The target is a SnoaL-like domain-containing protein from Streptomyces.

Target sequence: MTEHPTPLHTLYGRWLEDLWNGDPSVAAEIVSPDFVGHWPDHEVHGPDGLAAAVRETHAMFDGVSFTLAVGPLVDGDMVAGRWIGSGKSRQGTARFIGNDILRARDGLFTEYWVATVVLP

Starting nanobody, numbered sequentially along the chain: QVQLVESGGGLVQAGGSLRLSCAASRRISGRDFVAWFRQAPGKEREFVAKIHILFGLTTYGDSVKGRFTISRDKGKNTVYLQMDSLKPEDTAVYYCAAGRPPPDSTAAEDFAYWGQGTQVTVSS

Here is the predicted structure of the unmutated complex.
């Protein structure tokens, strides 16, 4: 008998594959109405704010993808993951890395902390 | 509110080089583009170059491509314009600007914050 991943492992899978690698409009299925995302120099609020942030990132490249490198790690209501991003541009392929930390409540993410570094 | 201050302008002979700096009063957001525009007397402002602060993606105006290089420092408070192979037609006031234009836009009206400008004069 194969056990399913925990609900938060599944939710993080949707966060990466359905949202960041997919369609920004699914944000409301993944994050709560009171969601707050913490980028290093600004905050993003609610599903609409998150969708806009994802669209902004997608718009910077001629194709972008995020691949999970470490995790997700789940402890209680917290999820952590490390990803590698790759995007095409006129200057060639851009690469970047990031760490996600997320808090969940009632099957939705409510808070997000991200750190991102662009690789040479 | 971000304040931008340009420096590094001056007089230089044709074929020479100058490096302009755009210093921000505080850390520029990774979501921002910083751009250089220039305006010669009696002419419209002309897009020179822009760079996305987080991703480092650059765009150059056709008249400067291959001769000018835009870059940013690791602290993201300063953006540079290295100008090589300067020509008399590069003579202008150079302005630094910051904003969040659509990625393919080079329109001055898409930039919200502007410096006061620095004069570059290229003699023949």
């Amino acid at each position: 008998m194969t056990e399913h991943p925990t609900p938060l492992h599944t939710l993080y899978g949707r966060w990466l594959e359905d949202l960041w690698n997919g369609d920004p409009s699914v944000a409301a299925e993944i994050v709560s109405p009171d969601f707050v995302g913490h980028w290093p120099d600004h905050e993003v609020h609610g599903p609409d704010g998150l969708a806009a942030a994802v669209r902004e990132t997608h718009a910077m490249f001629d194709g972008v993808s995020f691949t999970l490198a470490v995790g997700p790690l789940v402890d209680g209501d917290m999820v952590a993951g490390r990803w590698i991003g790759s995007g095409k541009s006129r200057q060639g392929t851009a690469r970047f890395i990031g760490n996600d930390i997320l808090r969940a409540r009632d099957g939705l993410f409510t808070e997000y902390w991200v750190a991102t570094v662009v690789l040479p | 509110q971000v304040q931008l201050v340009e420096s590094g302008g001056g007089l230089v002979q044709a074929g020479g080089s100058l490096r302009l700096s755009c210093a921000a009063s505080r850390r520029i957001s990774g979501r921002d583009f910083v751009a250089w525009f220039r305006q010669a007397p009696g002419k419209e402002r002309e897009f020179v170059a822009k760079i996305h602060i987080l991703f480092g993606l650059t765009t150059y105006g056709d008249s400067v491509k291959g001769r000018f290089t835009i870059s940013r420092d690791k602290g993201k408070n300063t953006v540079y314009l290295q100008m090589d192979s300067l020509k008399p037609e590069d003579t202008a006031v150079y302005y630094c600007a910051a904003g969040r234009p659509p990625p393919d836009s080079t329109a001055a009206e898409d930039f919200a914050y502007w410096g006061q400008g620095t004069q570059v004069t290229v003699s023949s």

The structures and binding effects described here, however plausible, are computed and have not been measured.

Changing the binder's Gly30 to Tyr in CDR1 gives a predicted loss relative to the starting design, which remains the parent. The backbone of Gly30 hydrogen-bonds to the target's Asp41, whereas the mutant cannot be placed on the target with confidence. Glycine lets a loop approach a surface closely and adopt unusual backbone angles, and a bulky ring may interfere with either.

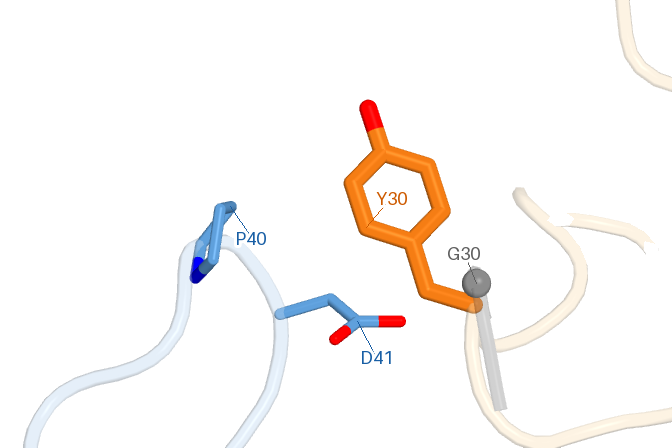
Gly30 to Tyr near the target's Pro40 and Asp41, with the old residue in gray, the new one in orange and target residues in blue. Each close-up shows one of several predicted models, with close polar atoms joined by dashes; the text follows the consensus of the predictions, so the two can differ.

The edit Gly56 to Tyr, in the binder's CDR2, scores below the parent and is discarded. Gly56 only grazes the target's Gln91, so there is little direct contact to lose, yet the mutant has no reliable binding mode. Tyrosine may be too large for this part of the loop, or may favor a different loop shape.

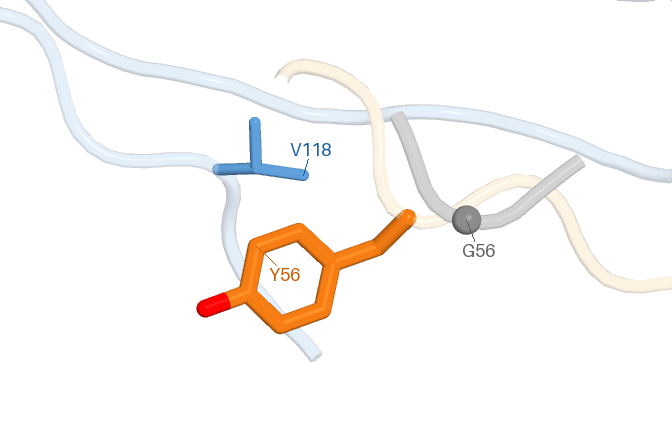
Gly56 to Tyr, with the target's Val118.

Replacing Leu54 with Val, also in CDR2, is expected to reduce affinity. The binder's leucine rests against Val118, on a strand of the target. Valine is also nonpolar, but it is shorter and branches next to the backbone, which could alter both its reach and the local conformation. The mutant's pose is too uncertain to tell, and Leu54 stays.

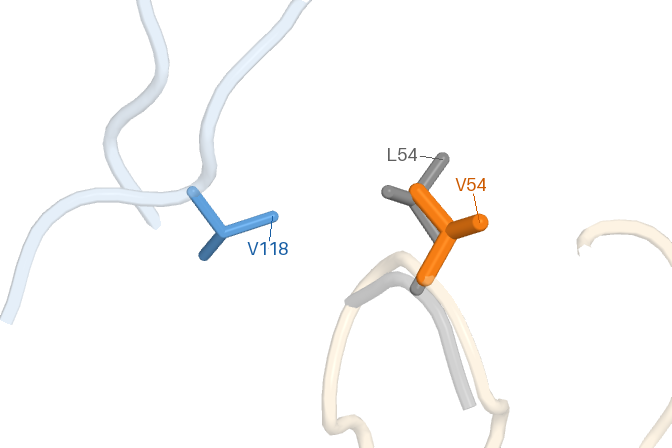
Leu54 to Val beside the target's Val118.

A predicted loss follows from changing the binder's Leu57 to Val. In the parent, this CDR2 leucine lies against the target's Met60, a flexible, nonpolar side chain on a helix. No dependable complex emerges with valine, possibly because the smaller residue leaves that surface poorly covered. The parent is unchanged.

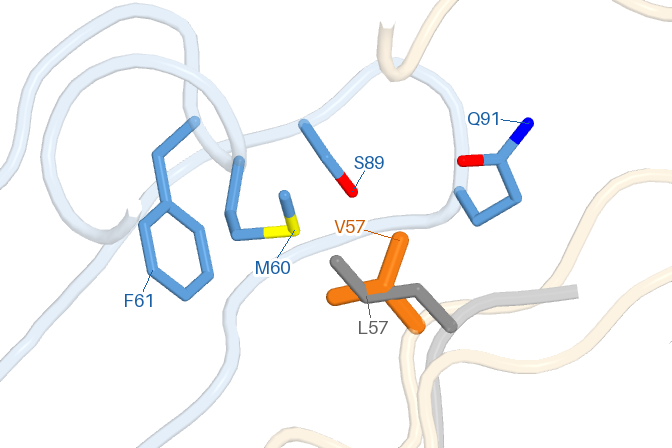
Leu57 to Val, with the target's Met60, Phe61, Ser89 and Gln91.

With Phe55 changed to Leu in CDR2, the binder scores below the parent, and the edit is dropped. The phenylalanine ring nestles against a hydrophobic cluster formed by the target's Met60, Phe61 and Phe96. Leucine keeps the nonpolar character but lacks the broad, flat face that suits aromatic neighbors. The mutant's uncertain placement suggests that hydrophobicity alone is not enough here.

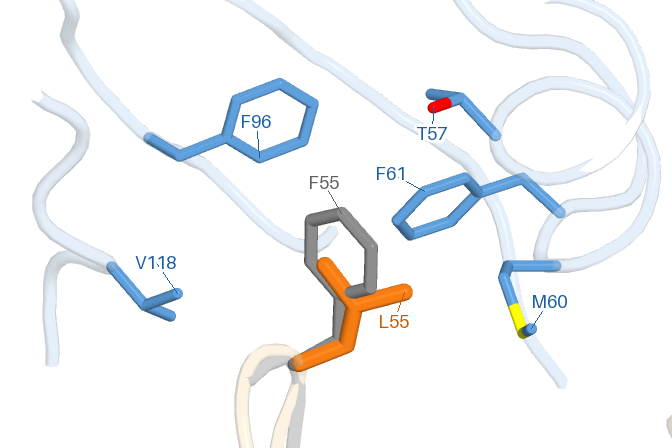
Phe55 to Leu, overlaid on the parent's pose, among the target's Thr57, Met60, Phe61, Phe96 and Val118.

The edit Pro103 to Arg, in the binder's CDR3, produces a large predicted gain. Proline makes only nonpolar contact, with the target's Ala59 and Met60. Arginine gives up Ala59 but lies along Met60 and Phe61, hydrogen-bonds to the backbone of Met60 and forms a salt bridge with Asp62. It appears well suited to a spot where a hydrophobic patch borders an acidic residue, because its long aliphatic stem can cover the patch while its charged tip reaches polar partners. This mutant becomes the parent.

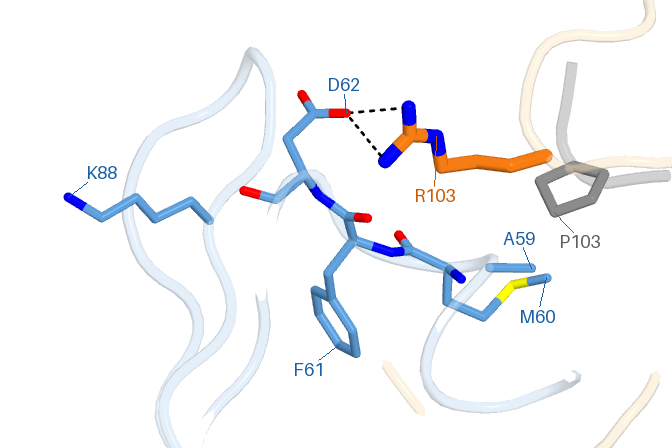
Pro103 to Arg, with the target's Ala59, Met60, Phe61, Asp62 and Lys88.

Together, Ser29 to Asp, Leu54 to Glu, Gly56 to Pro and Leu57 to Ile are expected to enhance affinity, and all are carried into a new parent. The clearest new contact comes from Pro56, which sits against the target's Ala94 and Val118 where glycine only brushed Gln91. Its small nonpolar ring suits those side chains and may also stiffen CDR2.

The other contact changes look unfavorable. The binder's Asp29 trades a hydrogen bond to the target's Asp41 for a close approach of like charges. Glu54 only skims the target's Thr116 and Val118, and Ile57 keeps the contact with Phe61 but not the one with Met60 that leucine also made. The binder's Arg31 loses its salt bridge to the target's Glu56, and Thr58 retains only its backbone hydrogen bond to the target's Gln91. Pro56 may outweigh these costs, but this mutant cannot apportion the credit.

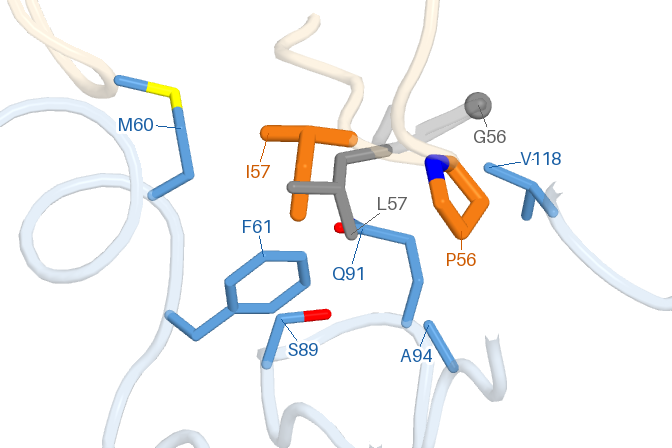
Leu57 to Ile and Gly56 to Pro, with the target's Met60, Phe61, Ser89, Gln91, Ala94 and Val118.

A mutant combining Asp29 to Pro, Phe55 to Asn, Ile57 to Leu and Thr58 to Val scores far below the parent and is not kept. It removes the like-charge pairing with the target's Asp41, but also alters the residues that meet Phe61 and Gln91, and no credible pose is found. Placing a small polar amide at binder position 55, against the hydrophobic cluster, is a likely contributor, although the edits cannot be separated.

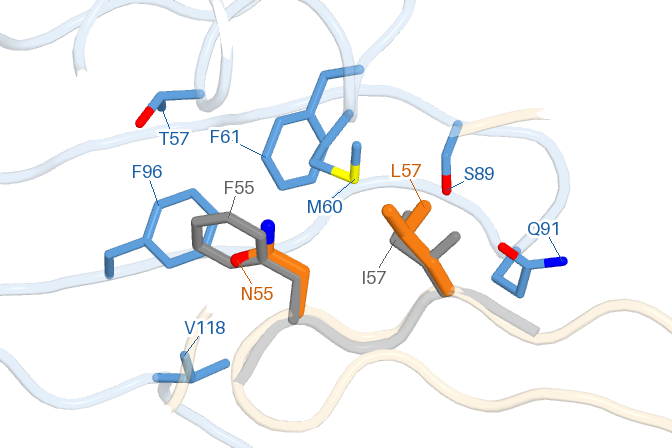
Phe55 to Asn and Ile57 to Leu, superposed on the parent's pose, with the target's Thr57, Met60, Phe61, Ser89, Gln91, Phe96 and Val118.

The set Ile28 to Val, Phe55 to Asp, Thr59 to Ser and Arg103 to Tyr brings a large predicted loss, leaving the parent in place. The binder's Ile28 and Thr59 make only glancing contact with the target's Asp41 and Arg90, respectively, so the other edits are the stronger suspects. Aspartate would put a charge against nonpolar side chains, and tyrosine cannot form a salt bridge with the target's Asp62. The mutant's position on the target is unresolved.

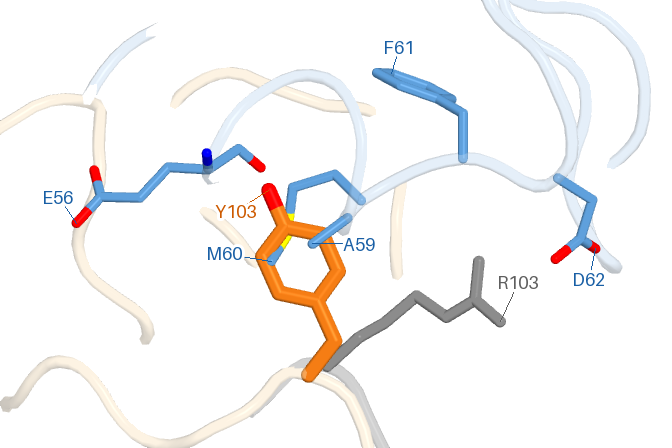
Arg103 to Tyr, laid onto the parent's pose, near the target's Glu56, Ala59, Met60, Phe61 and Asp62.

Making Asp29 to Ile, Ile57 to Val, Thr58 to Ile and Arg103 to Ile at once is expected to reduce affinity sharply, and none is retained. In this parent, Arg103 lies near the target's like-charged Arg90 but still engages Met60 and Asp62. Isoleucine could supply nonpolar contact, though neither the side-chain hydrogen bond nor the salt bridge. Valine at binder position 57 has already scored poorly by itself, so the lack of a convincing pose may have several causes.

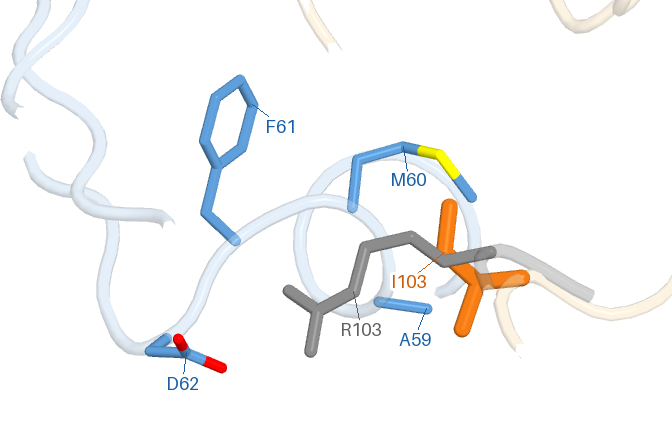
Arg103 to Ile, overlaid on the parent's pose, with the target's Ala59, Met60, Phe61 and Asp62.

On its own, Gly30 to Lys scores well below the parent and is rejected. A positive charge might seem a good match for the target's Asp41, but the parent engages that residue through the glycine backbone, and the mutant does not settle into a well-defined complex. Taken with the tyrosine result, this suggests that glycine's small size or backbone freedom matters more than charge pairing.

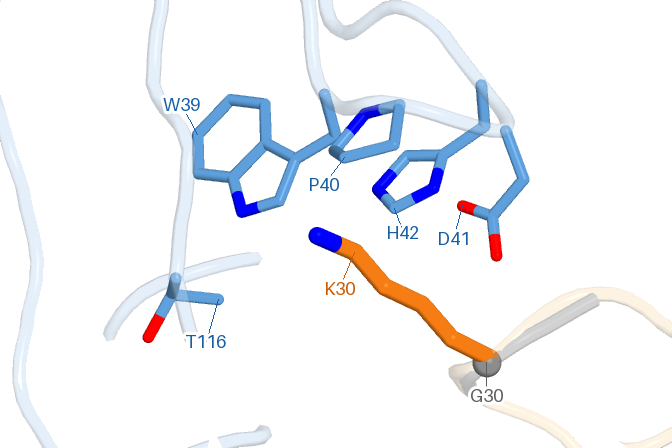
Gly30 to Lys, placed in the parent's pose, near the target's Trp39, Pro40, Asp41, His42 and Thr116.

A large predicted loss accompanies the binder edit Arg103 to Gly, so arginine stays. Removing the side chain takes away the packing against the target's Met60, the hydrogen bond to its backbone and the salt bridge to Asp62, and the pose becomes unreliable. Glycine, like arginine, lifts the backbone restraint of the original proline, so the earlier gain probably comes from the arginine side chain rather than from flexibility alone.

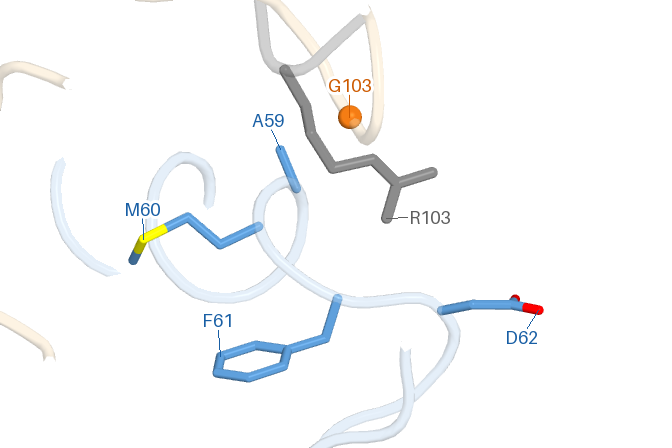
Arg103 to Gly, with the target's Ala59, Met60, Phe61 and Asp62.

The mutant carrying Gly30 to Lys, Arg31 to Lys, Phe55 to Ile and Pro56 to Thr scores far below the parent and is set aside. In CDR1, the edits affect contacts with the target's Asp41 and His42. In CDR2, they replace the rings that cover the hydrophobic cluster and the Ala94 and Val118 surface. No trustworthy pose results, and since Lys30 alone gives a large predicted loss, little can be inferred about the others.

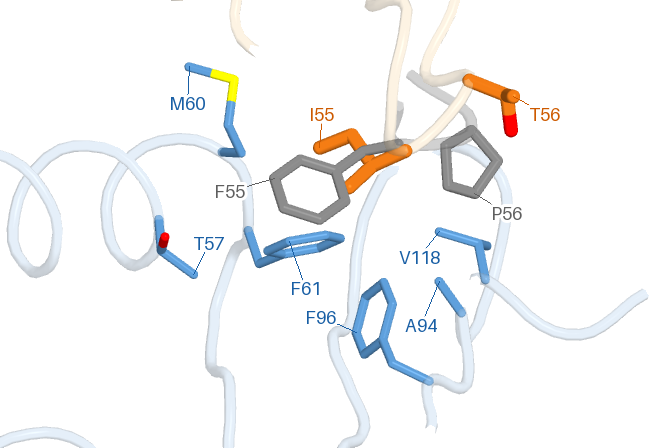
Phe55 to Ile and Pro56 to Thr, superposed on the parent's pose, with the target's Thr57, Met60, Phe61, Ala94, Phe96 and Val118.

Reverting the binder's Pro56 to Gly is expected to reduce affinity greatly, and proline is kept. Glycine has no ring to lay against the target's Ala94 and Val118, and the complex is no longer modelled with confidence. This edit isolates one member of the earlier combined gain and shows that the parent's predicted binding depends on it. Glycine served in the starting design, so proline may be making up for the contact given up when Leu54 became Glu.

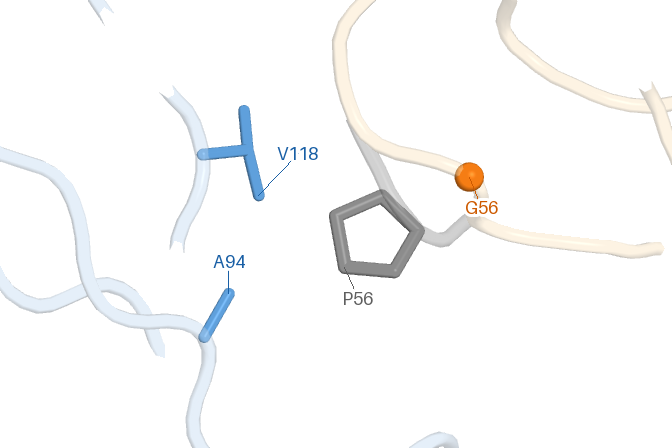
Pro56 to Gly, laid onto the parent's pose, beside the target's Ala94 and Val118.

Changing the binder's Phe55 to Ser gives a large predicted loss and leaves the parent as it is. A small hydroxyl-bearing side chain cannot reproduce the ring's packing against the target's Met60, Phe61 and Phe96. The mutant lacks a clear binding mode, consistent with this cluster serving as an anchor for the interface.

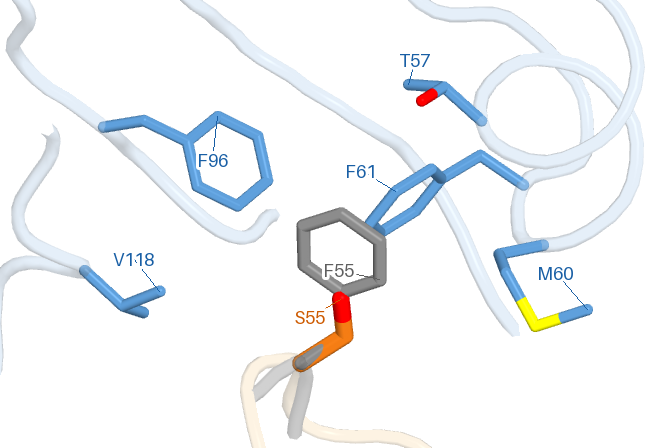
Phe55 to Ser, overlaid on the parent's pose, among the target's Thr57, Met60, Phe61, Phe96 and Val118.

The binder edit Asp32 to Tyr, in CDR1, scores above the parent and is adopted. Neither residue makes a persistent contact with the target, so direct interactions do not explain the result. Elsewhere, the binder's Thr58 regains its side-chain hydrogen bond to the target's Gln91. An indirect effect on loop arrangement or overall charge is possible, but remains conjecture.

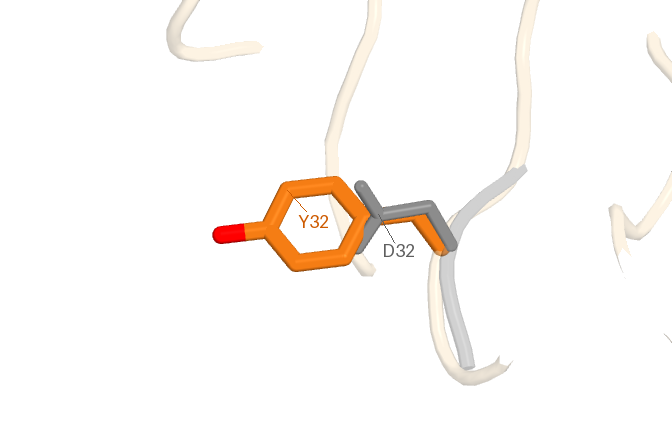
Asp32 to Tyr, with no target residue close enough to be drawn.

In this new parent, Phe55 to Val is expected to reduce affinity substantially and is not taken forward. Valine is nonpolar but much too short to span the target's Met60, Phe61 and Phe96 as the ring does, and its mutant yields no secure pose. As with leucine and serine, the likely deficit is the size and shape of the aromatic surface.

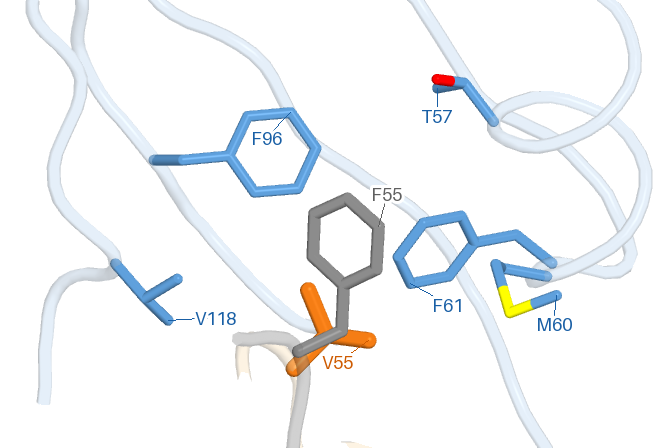
Phe55 to Val, with the target's Thr57, Met60, Phe61, Phe96 and Val118.

Combining Asp29 to Leu, Arg31 to Phe, Phe55 to Arg and Thr58 to Asn leads to a large predicted loss, and the parent stands. The edits remove the negative charge near the target's Asp41, change the residue lying against His42, put a positive charge at the hydrophobic cluster and replace the hydroxyl that bonds to Gln91. The mutant cannot be reliably positioned. Losing Phe55 could be sufficient, but no edit is isolated here.

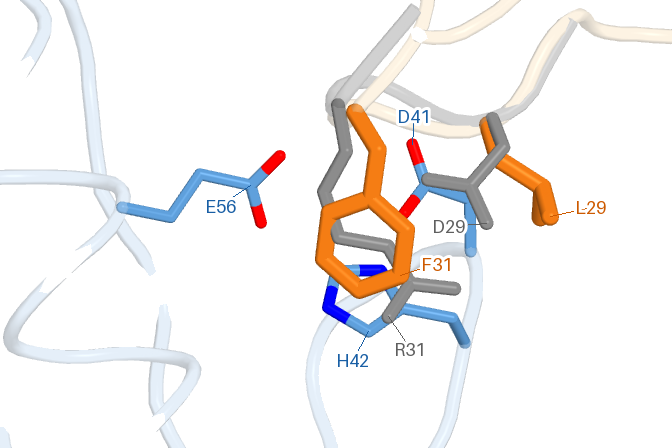
Asp29 to Leu and Arg31 to Phe, placed in the parent's pose, near the target's Asp41, His42 and Glu56.

The best design overall is the parent that acquired Tyr32. It differs from the start by Ser29 to Asp, Asp32 to Tyr, Leu54 to Glu, Gly56 to Pro, Leu57 to Ile and Pro103 to Arg. It scores far above the starting design, and its interface is predicted with confidence.

Final sequence: QVQLVESGGGLVQAGGSLRLSCAASRRIDGRYFVAWFRQAPGKEREFVAKIHIEFPITTYGDSVKGRFTISRDKGKNTVYLQMDSLKPEDTAVYYCAAGRPPRDSTAAEDFAYWGQGTQVTVSS

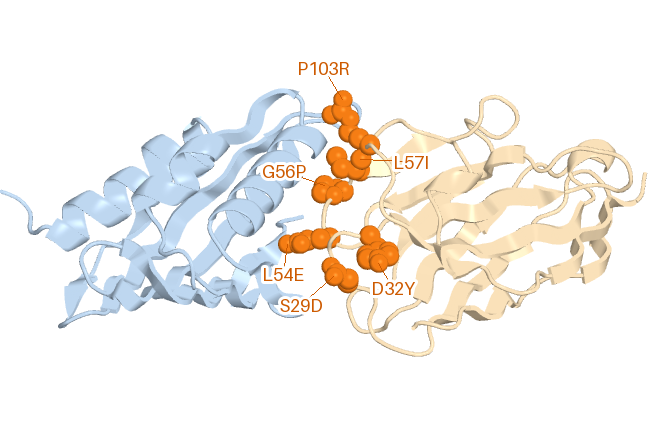
The whole final complex, with the target in pale blue, the binder in pale orange and side chains that differ from the start as orange spheres.

For this target, the predictions favor a binder that covers the hydrophobic cluster of Met60, Phe61 and Phe96. Binder position 55 calls for phenylalanine, supported by Phe33 and His52 against Met60 and by Ile57 against Phe61. Position 56 favors proline against the target's Ala94 and Val118, and position 103 favors arginine, which links Met60 to the acidic Asp62. Glycine at position 30 preserves the backbone hydrogen bond to the target's Asp41, while tyrosine at 32 helps for reasons the contacts do not reveal.

Around this core, the modelled binder pairs Arg31 with the target's His42, Thr58 with Gln91, Arg100 with Glu56 and Asp104 with Arg90, although none of these is tested by a single edit. Asp29 and Glu54 are tolerated without being shown to help. The predictions argue against smaller aliphatic or polar residues at binder position 55, long or bulky side chains at 30, valine at 54 or 57, tyrosine or a return to glycine at 56, and giving up the arginine at 103.